A binder for this site on cyclic pyranopterin monophosphate synthase from Treponema phagedenis faces a mixed chemical problem. The edge of a β-strand offers backbone hydrogen bonds, an adjacent helix exposes nonpolar side chains, and lysines and acidic residues border both. Whatever covers this surface must make up for the water it displaces from the polar groups.

The target sequence is MNTLTHFDERGNARMVDISNKSVTKRKAVACGKITMNNNVFEKIKNKEIEKGDVLTVAQVAGIMAAKKTSDLIPMTHPINTEKLALSFELDETEHSVIAVCEAEIYAKTGIEIEVITGVSIALITIYDMVKALDRSMVISDIKLVHKSGGKSGEYNRT

The starting design, a 64-residue minibinder, is MIRTIEHEIDENGDNILYIEDDDGEEKKFKLDSKGLAELYKYLKEEEGQSEEIIDEIIRKLKSI

The two are predicted to dock like this:
Amino acid sequence: MNTLTHFDERGNARMVDISNKSVTKRKAVACGKITMNNNVFEKIKNKEIEKGDVLTVAQVAGIMAAKKTSDLIPMTHPINTEKLALSFELDETEHSVIAVCEAEIYAKTGIEIEVITGVSIALITIYDMVKALDRSMVISDIKLVHKSGGKSGEYNRT
Amino acid sequence: MIRTIEHEIDENGDNILYIEDDDGEEKKFKLDSKGLAELYKYLKEEEGQSEEIIDEIIRKLKSI
């Protein structure tokens, strides 16, 4: 079913009607990255940023943002996640921090936008905390990696 | 370093935070007054966070 659902018959934006949908277990995973110069990357890796571990702050910020997505992204439904995790991986070759956000919920609607939001805000938080050291950092590759449990079925990025 | 932070709601409806480091070691914190005090200590003593940053983290987690 590949119909645009956030628009009515006149083309106006709307929230998707979920009144007839069953509560199911739903999962989504998103990822993204921030690429920086070697000096900033090494400082993050070695916990040398003076205010503390930037990654921990970013993880908390991302988790909170994912939970507050309906406050930020119009037309999304309020949800209460059962499980929400945010992880980082370091890519020493590209000097990148890779964020992965995963969530599980029992709900009538999916959580794709929530995990994408979590990744996005986590990466923005890293940028904000270290921007004085590298103005040329790039946030990129924010994307859905996996979803399951809805009527539209499973998605896995190849 | 901390690899993963996870929030769960447990079987009693309590908010639980899990922190896993690169070695696979996991710490568990219930997000009530006592557990937040334990998290504060962990972030300060084992992770070396500044008190200003820890205060902000705790404030955000209290809003869960």
């Amino acid at each position: 079913m590949n119909t645009l659902t956030h628009f009515d018959e006149r083309g106006n934006a709307r929230m998707v009607d979920i009144s007839n949908k069953s509560v199911t277990k739903r999962k989504a995973v998103a990822c993204g990255k921030i690429t920086m110069n070697n000096n900033v990357f090494e400082k993050i890796k070695n916990k040398e940023i003076e205010k503390g571990d930037v990654l921990t702050v970013a993880q908390v910020a991302g988790i909170m943002a994912a939970k507050k997505t309906s406050d930020l992204i119009p037309m999304t439904h309020p949800i209460n996640t059962e499980k929400l995790a945010l992880s980082f991986e370091l890519d020493e070759t590209e000097h990148s921090v890779i964020a992965v956000c995963e969530a599980e919920i029992y709900a009538k609607t999916g959580i794709e936008i929530e995990v994408i939001t979590g990744v996005s805000i986590a990466l923005i938080t890293i940028y904000d905390m270290v921007k004085a050291l590298d103005r040329s950092m790039v946030i990129s590759d924010i994307k859905l990696v996996h979803k399951s449990g809805g009527k539209s079925g499973e998605y896995n990025r190849t | 370093m901390i690899r993963t932070i996870e929030h769960e709601i447990d079987e009693n409806g309590d908010n639980i935070l899990y922190i896993e480091d690169d070695d696979g070691e996991e710490k568990k914190f219930k997000l009530d007054s006592k557990g937040l005090a334990e998290l504060y200590k962990y972030l300060k003593e084992e992770e070396g966070q500044s008190e200003e940053i820890i205060d902000e983290i705790i404030r955000k987690l209290k809003s869960i």

All structures and outcomes here are computed, and none has been tested by experiment. In the starting model, the binder's first strand pairs with target residues E82 to F88, while its second helix lies against the target helix bearing V60 and M64. Each variant is built on, and compared with, the best design so far, called the incumbent.

The first variant is T4R/K60Q. T4, on the binder's first strand, hydrogen-bonds to target S87, and K60, on its second helix, only grazes target V60 and M64. The pair is predicted to strengthen the interaction, and both replacements are carried forward. R4 lies against S87 and reaches target E102 to form a salt bridge, while Q60 remains peripheral. The new ion pair is a plausible cause, although removing a positive charge near target K68 may also help.

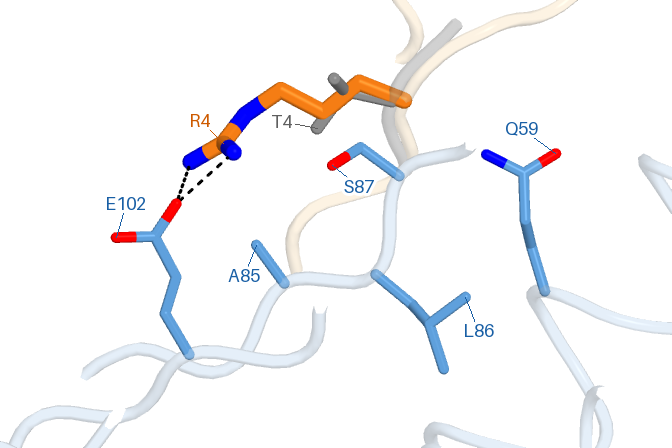
T4R near target S87 and E102, with the old side chain in gray, the new one in orange and target residues in blue. Dashes in these pictures mark polar contacts in a single prediction; the text follows the consensus of the predictions, so the two can differ.

I53F/I57Q alters two isoleucines of the second helix, which rest on target V57 and V60 respectively. The predicted direction of binding is steeply downward. No reliable pose emerges, so new contacts cannot be assigned. A bulky ring and a polar amide may fit these valines poorly, but their effects cannot be separated.

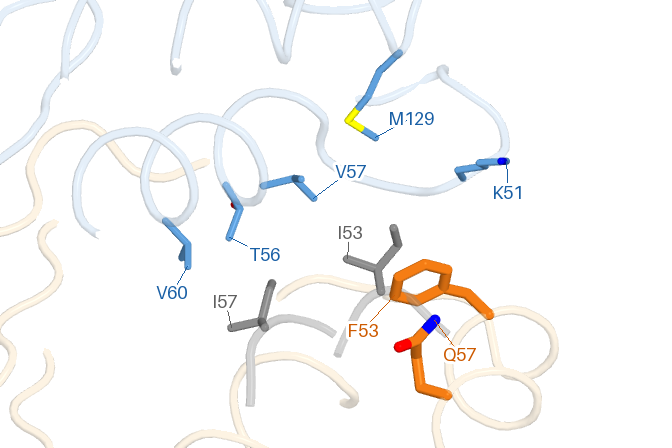
I53F/I57Q laid onto the earlier design's pose, near target V57 and V60.

R4F/I53W puts aromatic rings in place of the arginine paired with target E102 and the isoleucine on target V57. In the model, this is a large regression from the incumbent. W53 spreads over target K51 to V54, V57 and M129, but F4 cannot form the salt bridge, and binder R3 loses its bonds to target F88 and E89. The added contact evidently fails to compensate, perhaps because the indole displaces the binder from its strand pairing.

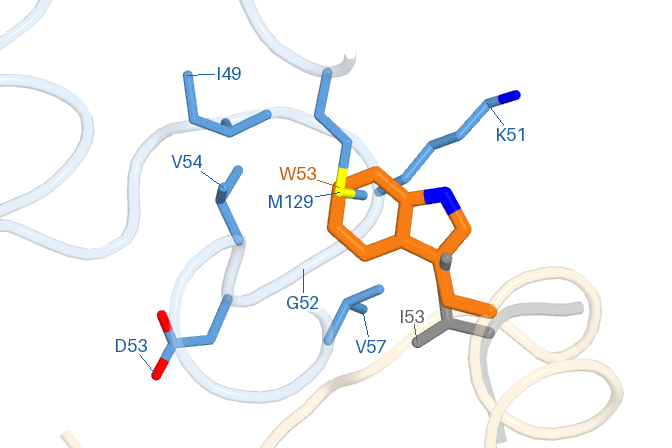
I53W among target K51, D53, V54, V57 and M129.

R3N/R4K changes both arginines of the first strand. R3 pairs its backbone with target F88, hydrogen-bonds through it to Q59 and forms a salt bridge with E89, while R4 engages S87 and E102. If these replacements are introduced, binding is expected to weaken. N3 retains only the Q59 bond, K4 touches A85 and S87 without bridging to E102, and binder M1 leaves target L55 and L90. Asparagine's low strand propensity may let this end of the interface fray.

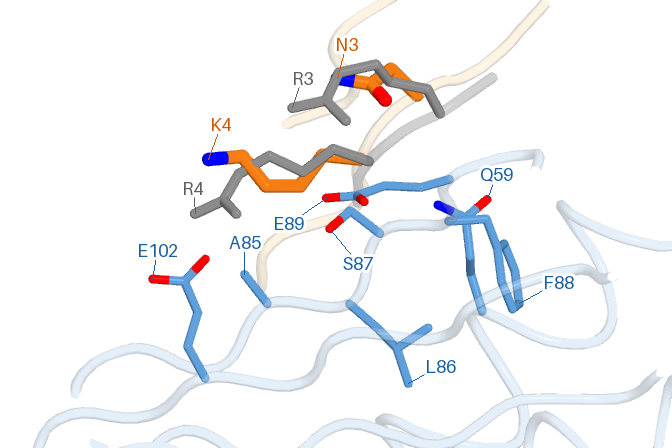
R3N/R4K beside target Q59, F88, E89 and E102.

In I2L/I5G, the outgoing residues are the amino-terminal I2, which touches target T56, and I5, which sits against target Q59 and I63 while its backbone pairs with L86. The prediction is reduced binding. G5 keeps the pairing but has no side chain to pack, L2 moves to target S87, and binder R3 turns from E89 toward D53 and T56. Glycine probably leaves a gap and loosens the strand, though L2 may contribute.

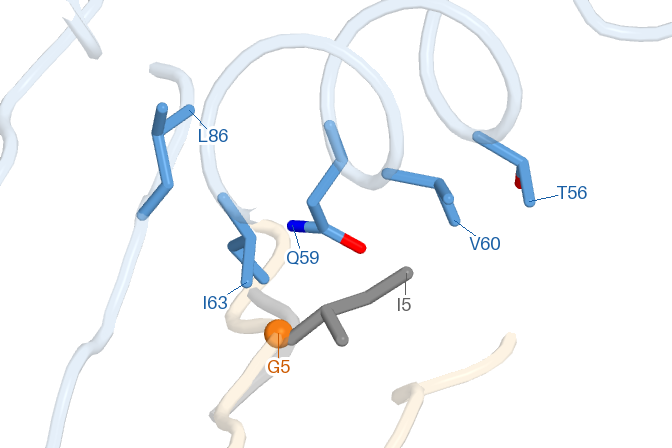
I5G near target Q59, I63 and L86.

R3V/R4K returns to the arginines that form salt bridges with target E89 and E102. It leaves the modelled interaction about where it was. V3 gives up E89 but keeps both backbone bonds, and here K4 does reach E102. Since this differs from R3N/R4K only at position 3, valine appears to suit the site better than asparagine, probably because β-branched residues favor strands. The design with both arginines remains the incumbent.

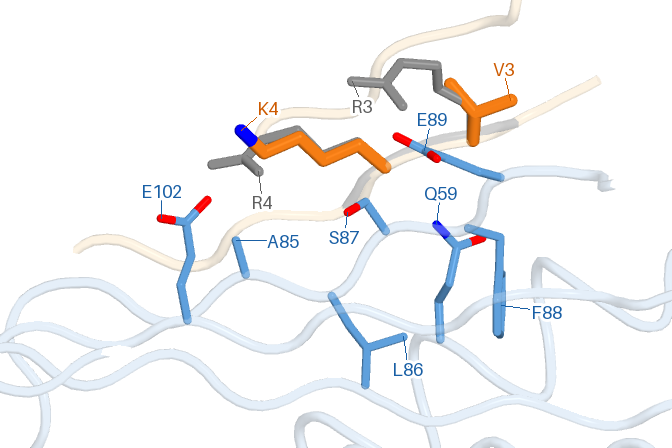
R3V/R4K beside target F88, E89 and E102.

R3V/S63Q replaces the arginine paired with target E89 together with a serine near the end of the second helix, which only brushes target M64 and K68. Predicted binding moves upward, and this variant becomes the incumbent. V3 maintains the backbone pairing with F88, though not the bond to Q59, and the longer Q63 hydrogen-bonds to K68. Because R3V earlier appeared in a neutral variant, Q63 is the likelier source of the gain, although it is never tested alone.

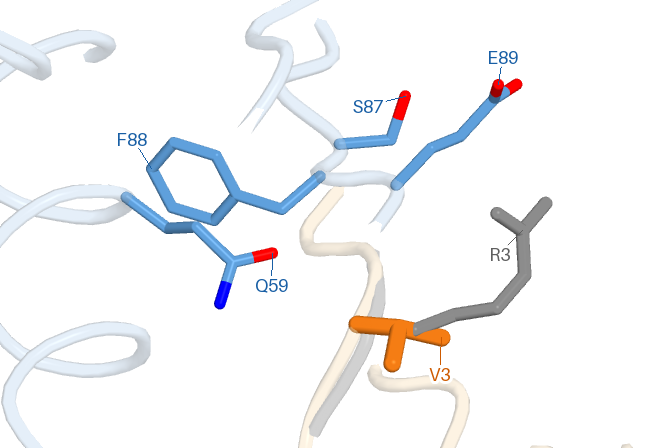
R3V near target Q59, F88 and E89.

I9A/I64K changes the first strand's I9, whose backbone pairs with target E82, and the carboxy-terminal I64, which lies on target M64 and K67. The computed result is a severe regression. A9 preserves the backbone bond, but K64 finds no stable contact, and binder H7 loses its hydrogen bond to K67. Lysine at the terminus probably forfeits nonpolar packing while bringing positive charge toward the target's lysines; alanine may also weaken the strand.

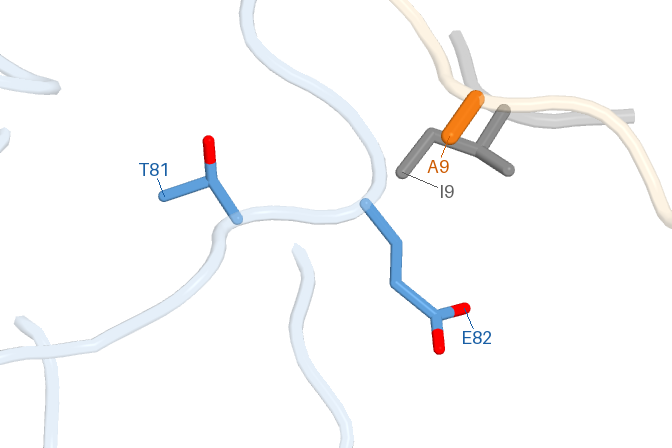
I9A beside target T81 and E82.

I5Q/I64Q substitutes amides for the isoleucines that cover target Q59 and I63, and target M64 and K67. With these replacements, binding is expected to weaken greatly. Q5 hydrogen-bonds to Q59 and the backbone of T56, and Q64 to K67, but their packing against target I63 and M64 is gone. Hydrogen bonds that water could equally supply seem a poor exchange for buried nonpolar surface, consistent with the earlier variants at both positions.

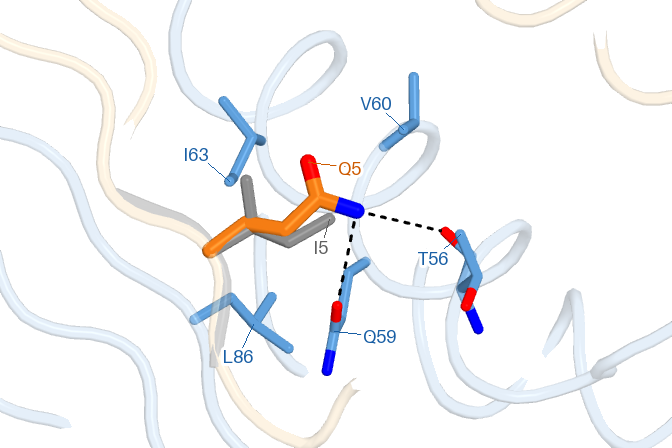
I5Q near target T56, Q59 and I63.

E6D/Q49L shortens a strand glutamate that touches target A85 and replaces a glutamine, in the loop between the binder's helices, that hydrogen-bonds to target T56 and the backbone of D53. The model indicates reduced binding. D6 still touches A85, and L49 rests on D53 and T56 without hydrogen bonds. Aspartate's poor strand propensity or leucine's fit beside a carboxylate could be responsible, and the contacts do not decide between them.

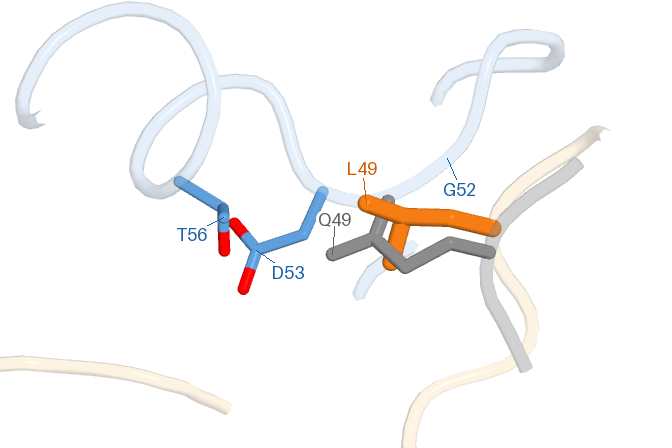
Q49L against target G52, D53 and T56.

I2V/R4E trims the isoleucine on target T56 and reverses the charge of the arginine paired with target E102. The pair greatly weakens the predicted interaction. V2 makes only glancing contacts, and E4 lies on A85 and S87 with no salt bridge. An acid near E102 probably turns attraction into repulsion, compounded by the lost packing at position 2.

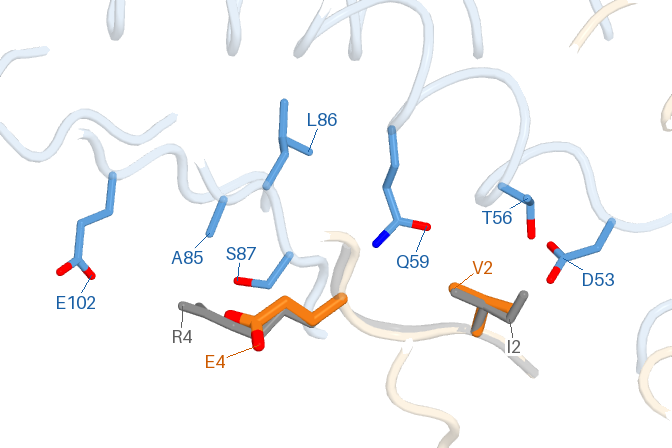
I2V/R4E near target T56, S87 and E102.

V3A/Q60I alters the valine whose backbone pairs with target F88 and the glutamine that skims target V60, M64 and K68. Computed binding falls sharply. A3 keeps the pairing and regains the Q59 bond, while I60 settles on V60 and M64 as binder I57 loses V60. These contacts do not readily explain so large a decline, although alanine may support the strand less well than valine.

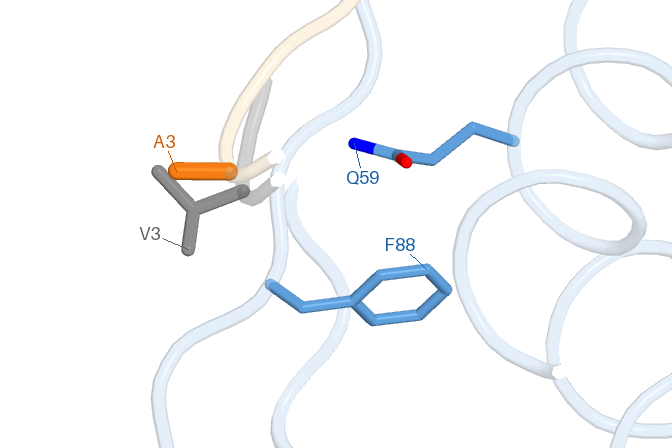
V3A near target Q59 and F88.

E6F/E47Y replaces two glutamates, one touching target A85 and the other, on the first helix, forming a salt bridge with target K47 while lying near D53. The prediction is a step back from the incumbent. F6 extends across target K83, L84 and A85, but Y47 scarcely reaches K47. The lost ion pair may outweigh the ring's extra contact.

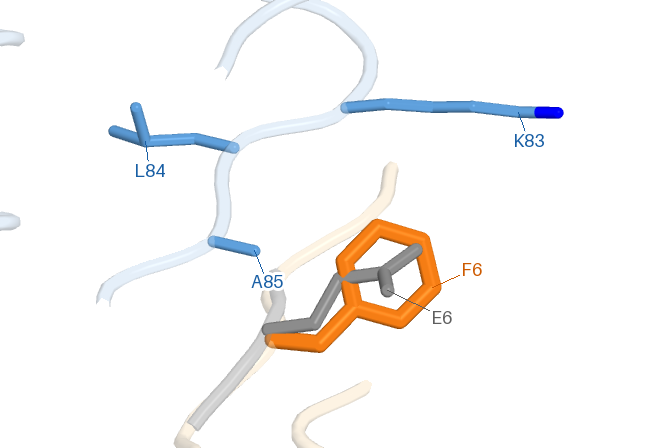
E6F over target K83, L84 and A85.

E6W/I57M enlarges the residue on target A85 and exchanges the isoleucine on target V60 for a flexible chain. If both are introduced, binding is expected to become much weaker. W6 contacts K83 and A85, and M57 shifts from V60 to T56. As with I53F/I57Q, the decline accompanies removal of I57, suggesting that its branched shape matters, though the tryptophan may share responsibility.

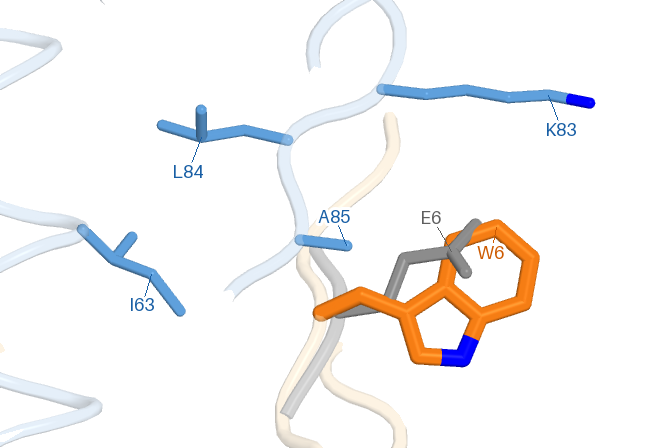
E6W near target K83 and A85.

V3M/H7W changes the valine paired with target F88 and a strand histidine that packs against and hydrogen-bonds to target K67, its backbone pairing with L84. The predicted effect on binding is negligible, and the incumbent stands. Both backbone pairings survive, M3 adds side-chain contact with F88, and W7 leaves K67 to lie along target T81 to L84. These gains may offset the losses, which include binder I57's contact with V60.

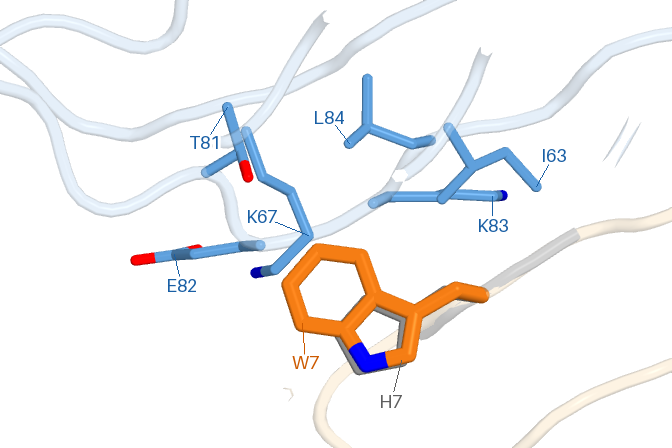
H7W near target K67, T81, E82, K83 and L84.

Q49M/I53T replaces the loop glutamine bonded to target D53 and T56 and the helical isoleucine on target V57. It strengthens the modelled interaction, and both replacements pass into the new incumbent. M49 packs against T56 alone, and T53 makes only slight contact with V57. The contacts do not explain the gain, since several disappear. Smaller threonine may let the helix seat more easily, which would fit the declines with aromatic residues there. Q49's hydrogen bonds appear dispensable, so their loss is an unlikely sole explanation for E6D/Q49L.

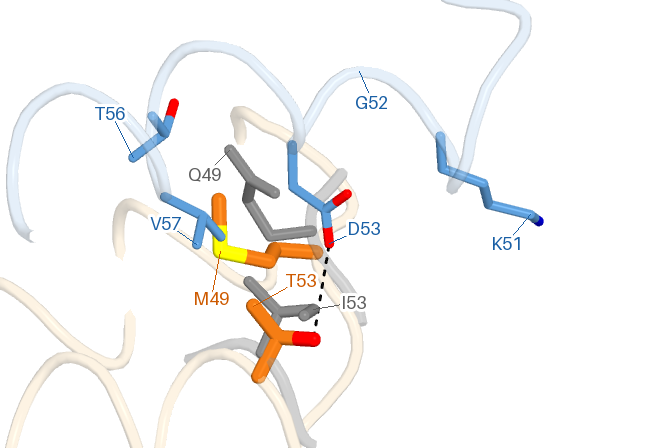
Q49M/I53T near target D53, T56 and V57.

E6M/L36F changes the glutamate on target A85 and a first-helix leucine that has no persistent target contact. Predicted binding is essentially unchanged, and neither replacement is kept. M6 touches A85 as before, and F36 stays clear of the target. Position 6 therefore seems not to require a charge.

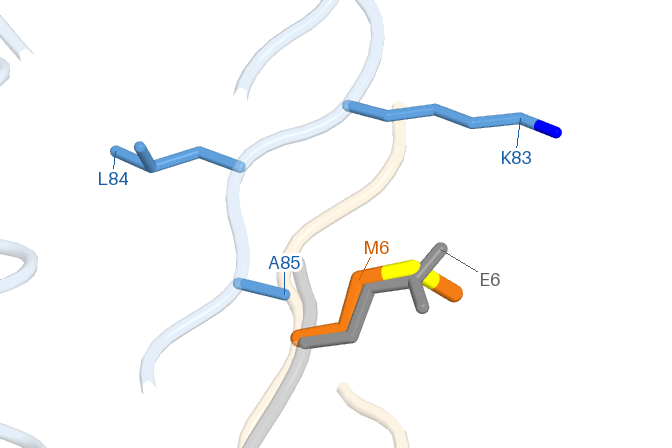
E6M beside target K83, L84 and A85.

The best design overall is the Q49M/I53T variant, which differs from the start by R3V/T4R/Q49M/I53T/K60Q/S63Q. Its interface is modelled with confidence, and it is predicted to bind far better than the starting design.

Its sequence is MIVRIEHEIDENGDNILYIEDDDGEEKKFKLDSKGLAELYKYLKEEEGMSEETIDEIIRQLKQI

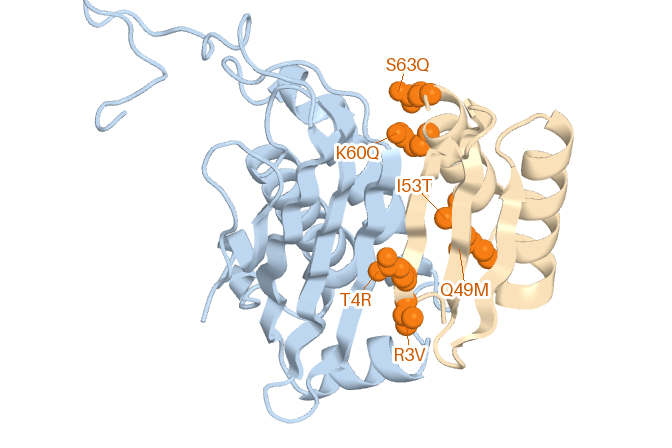
The final complex, with the target in pale blue, the binder in pale orange and the side chains that differ from the start as orange spheres.

The predictions favor a binder whose positions 3, 5, 7 and 9 pair through the backbone with target F88, L86, L84 and E82. Along this strand they favor valine at 3, a positive side chain at 4 for target E102, and isoleucine at 5 against target Q59 and I63. Nonpolar packing supplies much of the remainder, with binder M1 on target L55 and L90, I2 and M49 on T56, I57 and L61 on V60, and I64 on M64 and K67. At the margins, the preferred design has a small threonine at 53, glutamine at 60, and polar partners for the target's lysines: E47 for K47, H7 for K67 and Q63 for K68.

Because replacements come in pairs, the cautions are also inferences. The models disfavor asparagine or alanine at 3, an acid or aromatic ring at 4, glycine at 5, polar residues at 5, 57 or 64, and aromatic bulk at 6 or 53. Additional contacts alone do not reliably improve the prediction, which appears to depend more on preserving the strand pairing and the close nonpolar fit beside it.